Scientist: How does a nanobody grip a surface crowded with acidic side chains, yet interrupted by arginines and small nonpolar patches? That is the problem at this site on bacterial 2-amino-4-hydroxy-6-hydroxymethyldihydropteridine pyrophosphokinase.

The target is: MTRAFLSLGSNMGDSLTLLRNAVDSLDGVVAVSPLYRTDPVGGPEQDPFLNIVVEIDTDLTPHELLGVCHRLEAAADRVRVVRWGPRTLDVDIVWMDGVTIAEPDLEIPHPRMRSRRFVMAPLADLAPDVAGADWREQAEGHVDRLGPLAAESH

The starting nanobody, numbered sequentially, is: QVQLQESGGGLVQAGGSLRLSCAAAGRTAFTKRMGWFRQAPGKEREFVGTMRVGVGETYYADSVKGRFIISRDNAKNTVYLQMNSLKPEDTAVYYCAASERNSMEPGAYSYWGQGTQVTVSS

Predicted starting complex, target first:
Amino acid sequence: MTRAFLSLGSNMGDSLTLLRNAVDSLDGVVAVSPLYRTDPVGGPEQDPFLNIVVEIDTDLTPHELLGVCHRLEAAADRVRVVRWGPRTLDVDIVWMDGVTIAEPDLEIPHPRMRSRRFVMAPLADLAPDVAGADWREQAEGHVDRLGPLAAESH
Amino acid sequence: QVQLQESGGGLVQAGGSLRLSCAAAGRTAFTKRMGWFRQAPGKEREFVGTMRVGVGETYYADSVKGRFIISRDNAKNTVYLQMNSLKPEDTAVYYCAASERNSMEPGAYSYWGQGTQVTVSS
Repeated sequence: MTRAFLSLGSNMGDSLTLLRNAVDSLDGVVAVSPLYRTDPVGGPEQDPFLNIVVEIDTDLTPHELLGVCHRLEAAADRVRVVRWGPRTLDVDIVWMDGVTIAEPDLEIPHPRMRSRRFVMAPLADLAPDVAGADWREQAEGHVDRLGPLAAESH
Repeated sequence: QVQLQESGGGLVQAGGSLRLSCAAAGRTAFTKRMGWFRQAPGKEREFVGTMRVGVGETYYADSVKGRFIISRDNAKNTVYLQMNSLKPEDTAVYYCAASERNSMEPGAYSYWGQGTQVTVSS
């Protein structure tokens, strides 16, 4: 079992459904961060994003975990909101304990995680040890903390 | 960082065809989407079409649907825009763009090529 962190992001609108479906489809989920709203670069041509970080315990290799990320993204493509156009999901491996990979199709840790507040803020909620003490000063961008990702009604 | 290089632009008669190429180099491990945009003189840059890397799913602007085809050569890390049945209104500088997000919104594209001129004469 290896501790790993995934960053999940989706456009506003039906983003909560995409995020919830992705978390429900993951194996080995240990914790899910609060939800964050992220202001996009690029102004009015881009909707705000919703972002979370998910902590998992996994026996998957790094490439097998990348395959899971791609499968979750592909599944999200099949959830279309005709009125508002397609919504998409991004799933990135940001960290795996004890893993360093720099290959053409896979890099772990994510080389830009520490400069991204939309990654670092939710990551710090789950793993202050991975985020480090000075992440607030090093990360860039603006985020608003929105609270827990609500589970399905039970 | 991703660097993008377009090629294949030129002058063509209406009804003709051109194929544009976009070669990607650098840290491409995080590229999720490649897109094509165009800008005619005095006009806003407009969306032409986009492709999800890996899966290969494509979307096109209505004005080019059925005439333009995006394809990818994974071995060369190159995306193509096949432009068929060209019209004078297709005249523009064509830009390749890459995004680390699956979103199709123009603002999601972080990396841009320098552009290649396509001119369609009557």

Colleague: It has to pair charges while fitting the surface between them. Every structure and outcome here is computed, not measured.

Scientist: In CDR3, N102 hydrogen-bonds to target E73, D90 and the L89 backbone, and rests against T88. What about N to I at position 102?

Colleague: That is predicted to destabilize the complex. Isoleucine touches target E73 and T88 and keeps the backbone bond to D90, but its side chain cannot hydrogen-bond, which probably explains the cost.

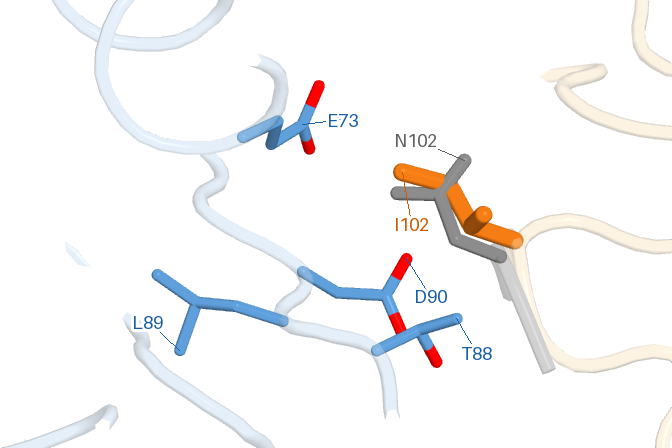
N to I at position 102, with the old side chain gray, the new one orange, and target E73, T88, L89 and D90 blue. Throughout, dashed lines are the polar contacts of just the one model drawn; the text follows the consensus of the predictions, so the two can differ.

Scientist: And N to S at position 102, among those same partners?

Colleague: The modelled interface improves, making this the current lead. Serine gives up the bond to target E73 but keeps those to L89 and D90, while binder R33 gains a salt bridge to target D77. A smaller polar group seems to fit better.

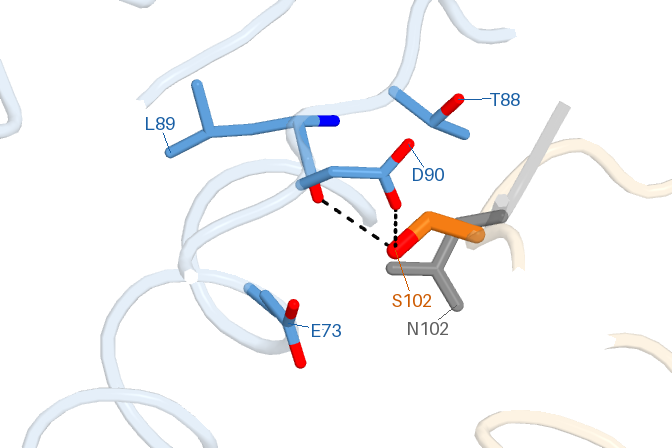
N to S at position 102, with target E73, T88, L89 and D90.

Scientist: In CDR1, A29 lies along target P104 to E107, F30 meets target E107, H110 and P111, K32 pairs with target E73, D90 and D92, and R33 with target D77. Suppose we combine A to Y at position 29, F to N at 30, K to H at 32 and R to H at 33?

Colleague: Predicted affinity is far lower, and no reliable binding arrangement emerges. Mostly neutral histidines would be poor partners for those acids, though no single replacement can be blamed.

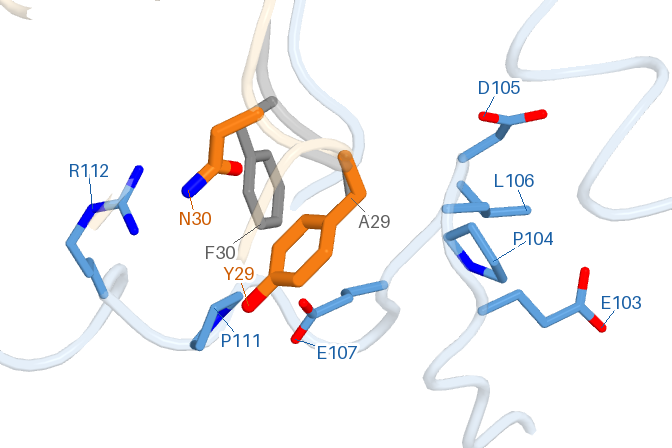
F to N at position 30 and A to Y at 29, with target E103 to E107, P111 and R112.

Scientist: Binder R52 touches target A74 and pairs with E73 and D77. G54 grazes target H70, and R101 grazes target F49 and D90. What about R to K at position 52, G to N at 54 and R to G at 101, plus F to S at 30?

Colleague: The set is predicted to be very harmful. The nanobody's placement becomes uncertain, so contacts cannot tell us why.

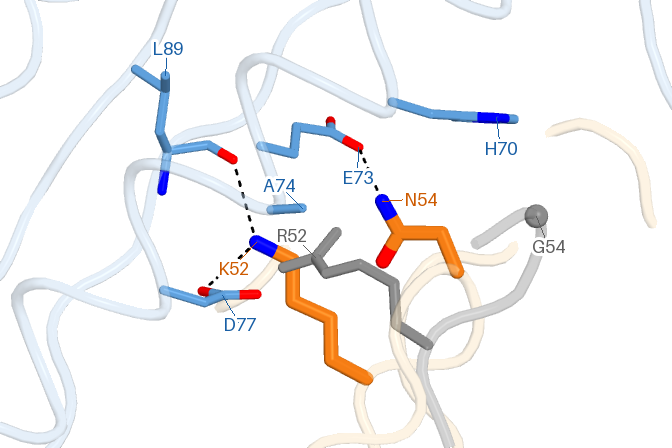
R to K at position 52 and G to N at 54, with target H70, E73, A74, D77 and L89.

Scientist: Take A to S at position 29, F to S at 30 and R to Y at 52, adding Y to N at 109, which has no stable partner.

Colleague: The modelled interface deteriorates. S29 adds a hydrogen bond to target E107, but S30 only skims its patch, and the nanobody shifts, putting Y52 against target P86 and R87. Lost packing and salt bridges may both contribute.

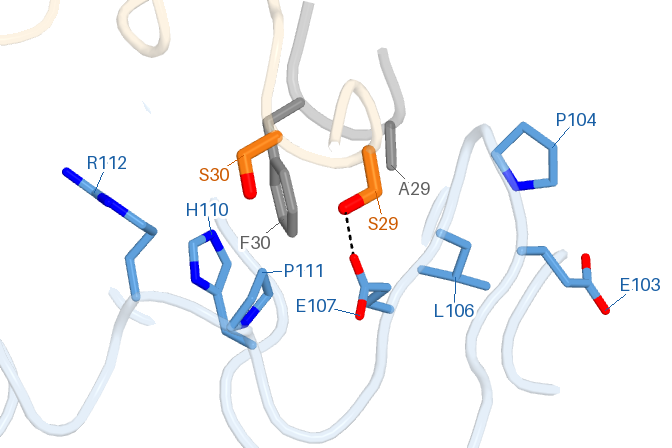
A to S at position 29 and F to S at 30, with target residues including P104, E107, H110 and P111.

Scientist: Binder M104 just brushes target P86. What does M to K at position 104 do?

Colleague: It is predicted to be harmless but no real help, so the current lead stays. The lysine finds no lasting partner in this candidate.

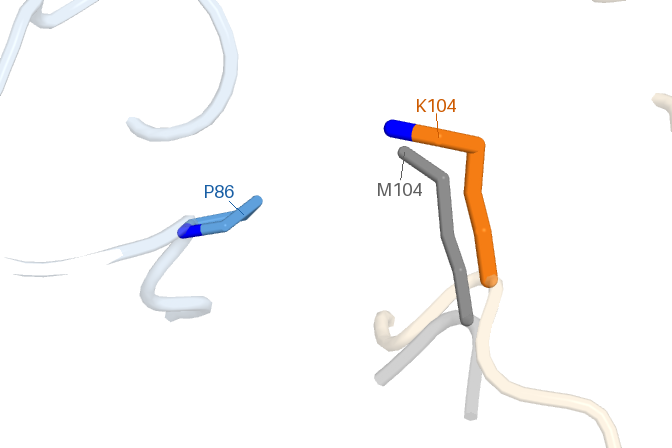
M to K at position 104, with target P86.

Scientist: Binder A108 makes no consistent contact. How about A to R at position 108?

Colleague: Predicted affinity is lower. Arginine scarcely reaches target N11, and the contacts don't explain the loss.

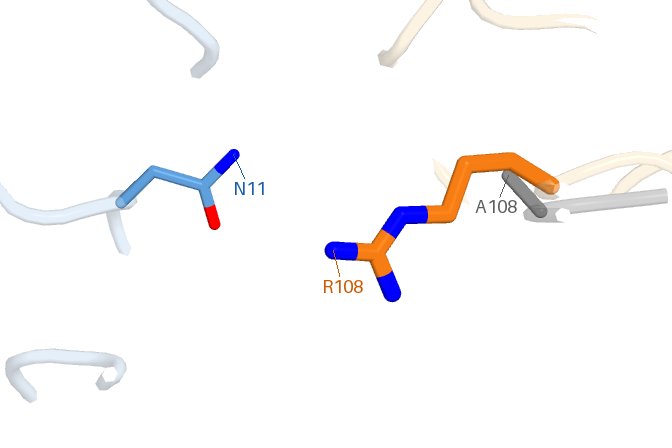
A to R at position 108, with target N11.

Scientist: The backbone of binder S103 hydrogen-bonds to target T88. What follows from S to Y at position 103?

Colleague: It is predicted to destabilize the complex greatly, leaving no dependable arrangement. There may be too little room for a ring.

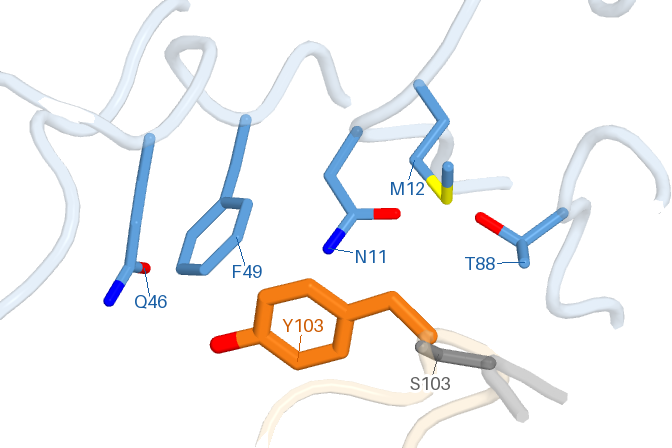
S to Y at position 103, with target N11, M12, Q46, F49 and T88.

Scientist: Binder V55 sits against target H70 and A74, and E100 pairs with target R112. Consider V to S at position 55 and E to F at 100, with F to I at 30 and R to H at 33.

Colleague: Predicted affinity is much lower, with no trustworthy placement. Two salt bridges and two packing contacts are put at risk together, so their shares can't be separated.

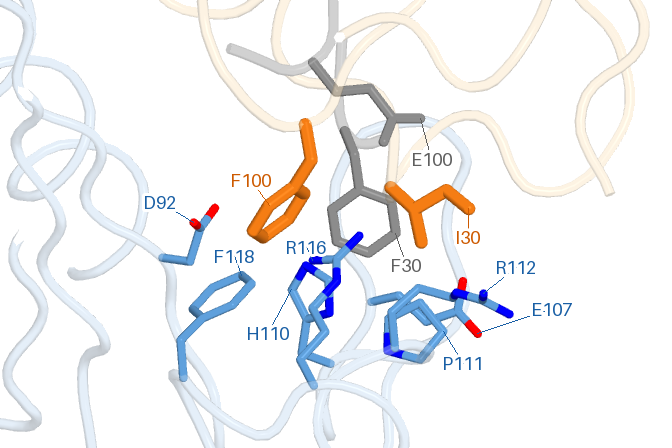
F to I at position 30 and E to F at 100, with target residues including H110, P111, R112 and R116.

Scientist: Binder G56 has no regular partner, while E57 pairs with target R78 but sits near D77. What about G to P at position 56, E to D at 57, A to S at 29 and R to Y at 52?

Colleague: The modelled interface deteriorates sharply. S29 bonds to target E107 and D57 retains target R78, but Y52 merely leans on target E73. The missing salt bridges or a proline-strained loop could be responsible.

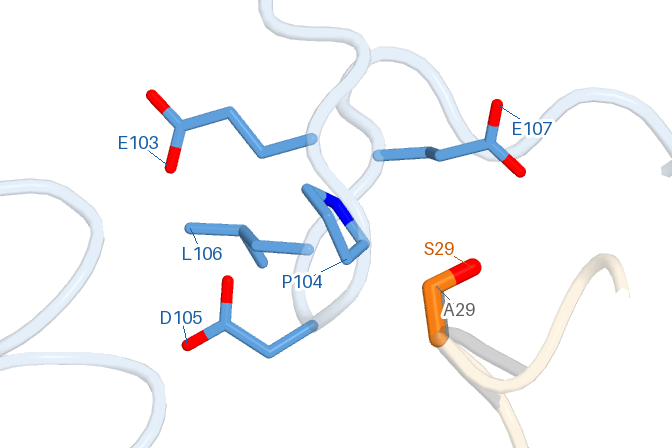
A to S at position 29, with target E103 to E107.

Scientist: What about R to S at position 33 alone, where arginine pairs with target D77?

Colleague: That is predicted to be very harmful. Serine has no lasting contact, the nanobody shifts, and its R52 moves to target L89 and D90. R33 apparently helps set the orientation.

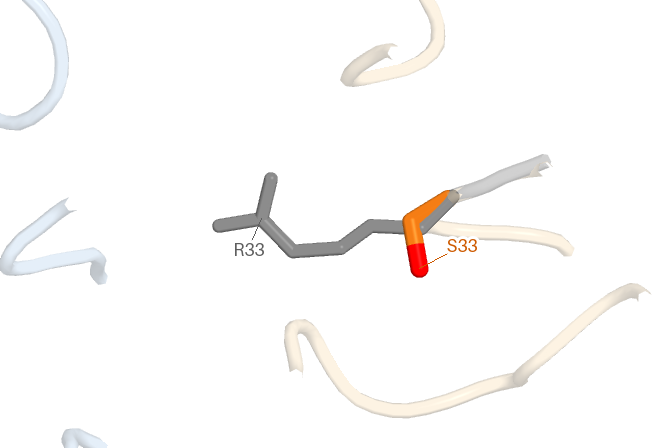
R to S at position 33 of the binder.

Scientist: And R to E at position 52, where arginine pairs with target E73 and D77?

Colleague: Predicted affinity is far lower. Both bridges vanish and glutamate sits near target E73, so repulsion probably replaces attraction.

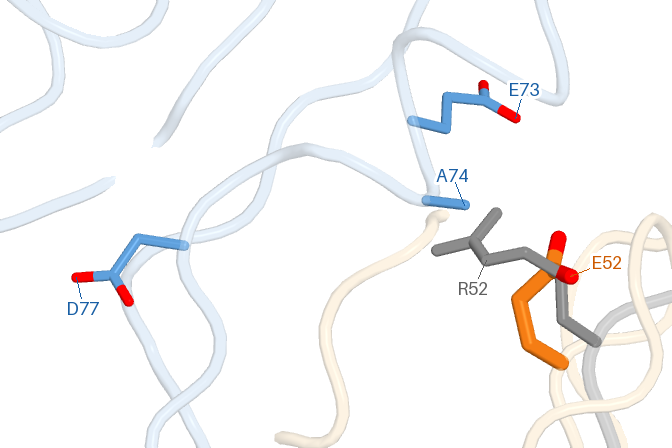
R to E at position 52, with target E73, A74 and D77.

Scientist: Suppose that arginine changes differently: R to L at position 52, with A to S at 29, M to K at 104 and E to D at 105, which currently lacks a stable contact.

Colleague: This candidate is predicted to stabilize the complex and becomes the current lead. L52 nestles against target A74 and D77, S29 bonds to target E107, and K104 now bridges to target D77. Binder D105 stays unengaged. Lysine may take over part of the arginine's role, which would explain why it adds nothing alone, but the credit belongs to the group.

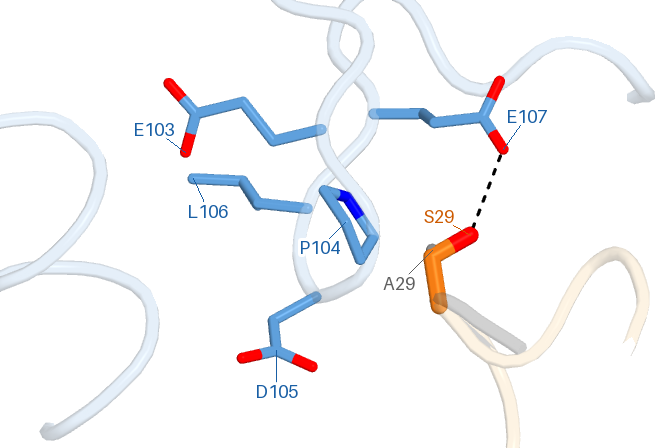
A to S at position 29, beside target E103 to E107.

Scientist: Binder R27 pairs with target E107 and touches P111, and S102 still bonds to target L89 and D90. What about R to L at position 27, F to Y at 30, L to A at 52 and S to T at 102?

Colleague: Together they are predicted to destabilize the complex severely. No convincing arrangement remains, so the lost R27 bridge is only one suspect.

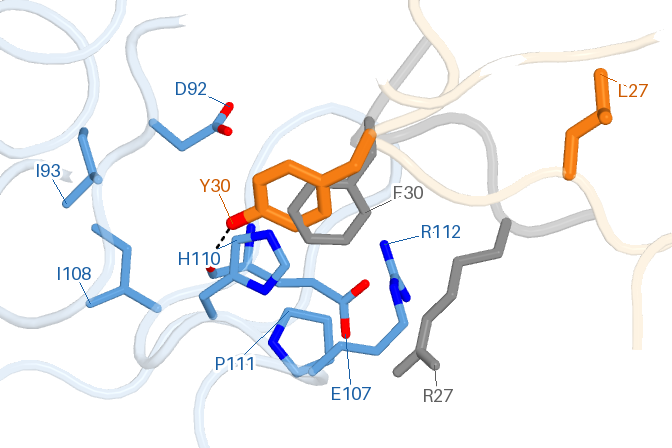
F to Y at position 30 and R to L at 27, with target residues including E107, H110, P111 and R112.

Scientist: Binder A108 still has no partner. How does A to R at position 108 fare in this background?

Colleague: It is again predicted to be harmful. Arginine only grazes target N11, M12 and Q46, which offers no clear cause.

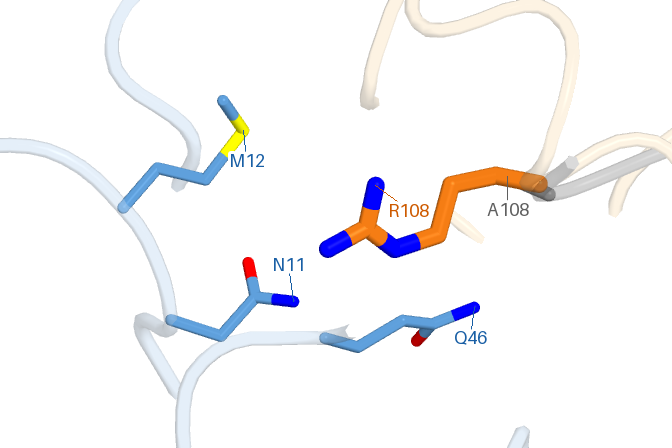
A to R at position 108, with target N11, M12 and Q46.

Scientist: What about R to K at position 33, opposite target D77?

Colleague: Predicted affinity is much lower, and the nanobody has no well-defined placement. Charge alone seems insufficient. Arginine's reach and its flat hydrogen-bonding tip probably matter.

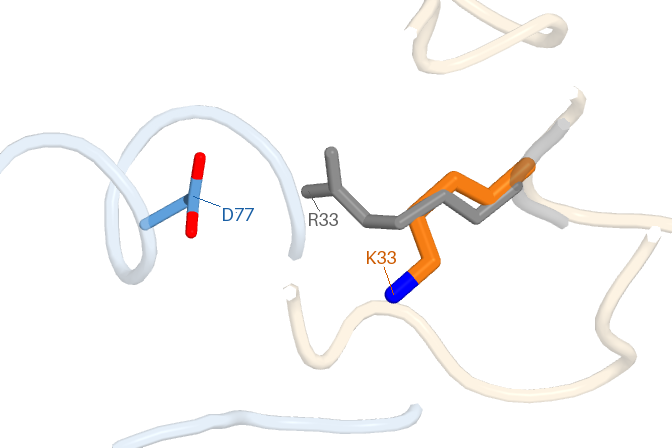
R to K at position 33, with target D77.

Scientist: And F to L at position 30, where the ring lies against target E107, H110 and P111?

Colleague: The modelled interface improves, and the replacement is kept. Leucine retains target H110 and P111 and trades E107 for R112. Its smaller, flexible side chain may fit this patch more closely.

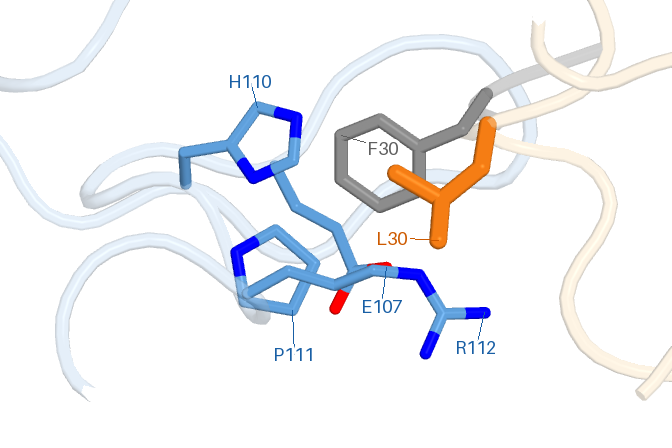
F to L at position 30, with target E107, H110, P111 and R112.

Scientist: Which design comes out best overall?

Colleague: The one carrying S29, L30, L52, S102, K104 and D105. Its predicted affinity is far higher than the starting nanobody's, and its interface is modelled with confidence.

Its sequence is: QVQLQESGGGLVQAGGSLRLSCAAAGRTSLTKRMGWFRQAPGKEREFVGTMLVGVGETYYADSVKGRFIISRDNAKNTVYLQMNSLKPEDTAVYYCAASERSSKDPGAYSYWGQGTQVTVSS

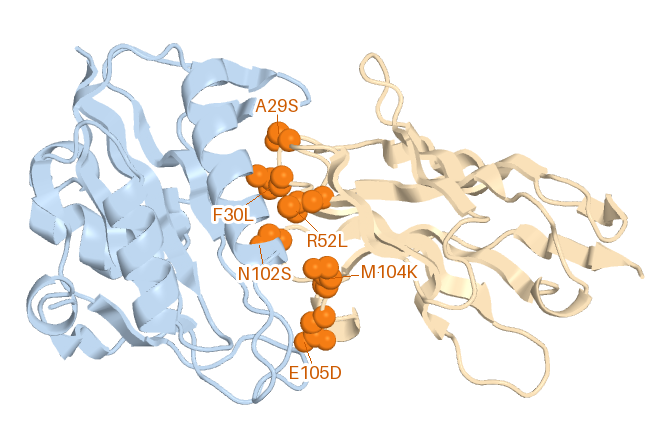
The whole final complex, with the target pale blue, the binder pale orange, and side chains that differ from the start as orange spheres.

Scientist: So what does this target want from a binder?

Colleague: The predictions favor well-placed positive charges. The clearest case is arginine at 33 facing target D77, where neither serine nor lysine substitutes. In the model, K104 shares that acid, K32 meets target E73, D90 and D92, and R27 meets target E107. Binder E57 and E100 answer target R78 and R112, though those pairings are not tested singly.

They also favor small polar side chains, with serine at 102 bonding to target L89 and D90, serine over tyrosine at 103 and, less certainly, serine at 29. Nonpolar packing comes from leucine at 30 against target H110 to R112, and from L52 and V55 around target A74, with L52 supported only alongside its companion replacements. The predictions argue against an acid at 52, isoleucine at 102, a bulky ring at 103 and arginine at 108.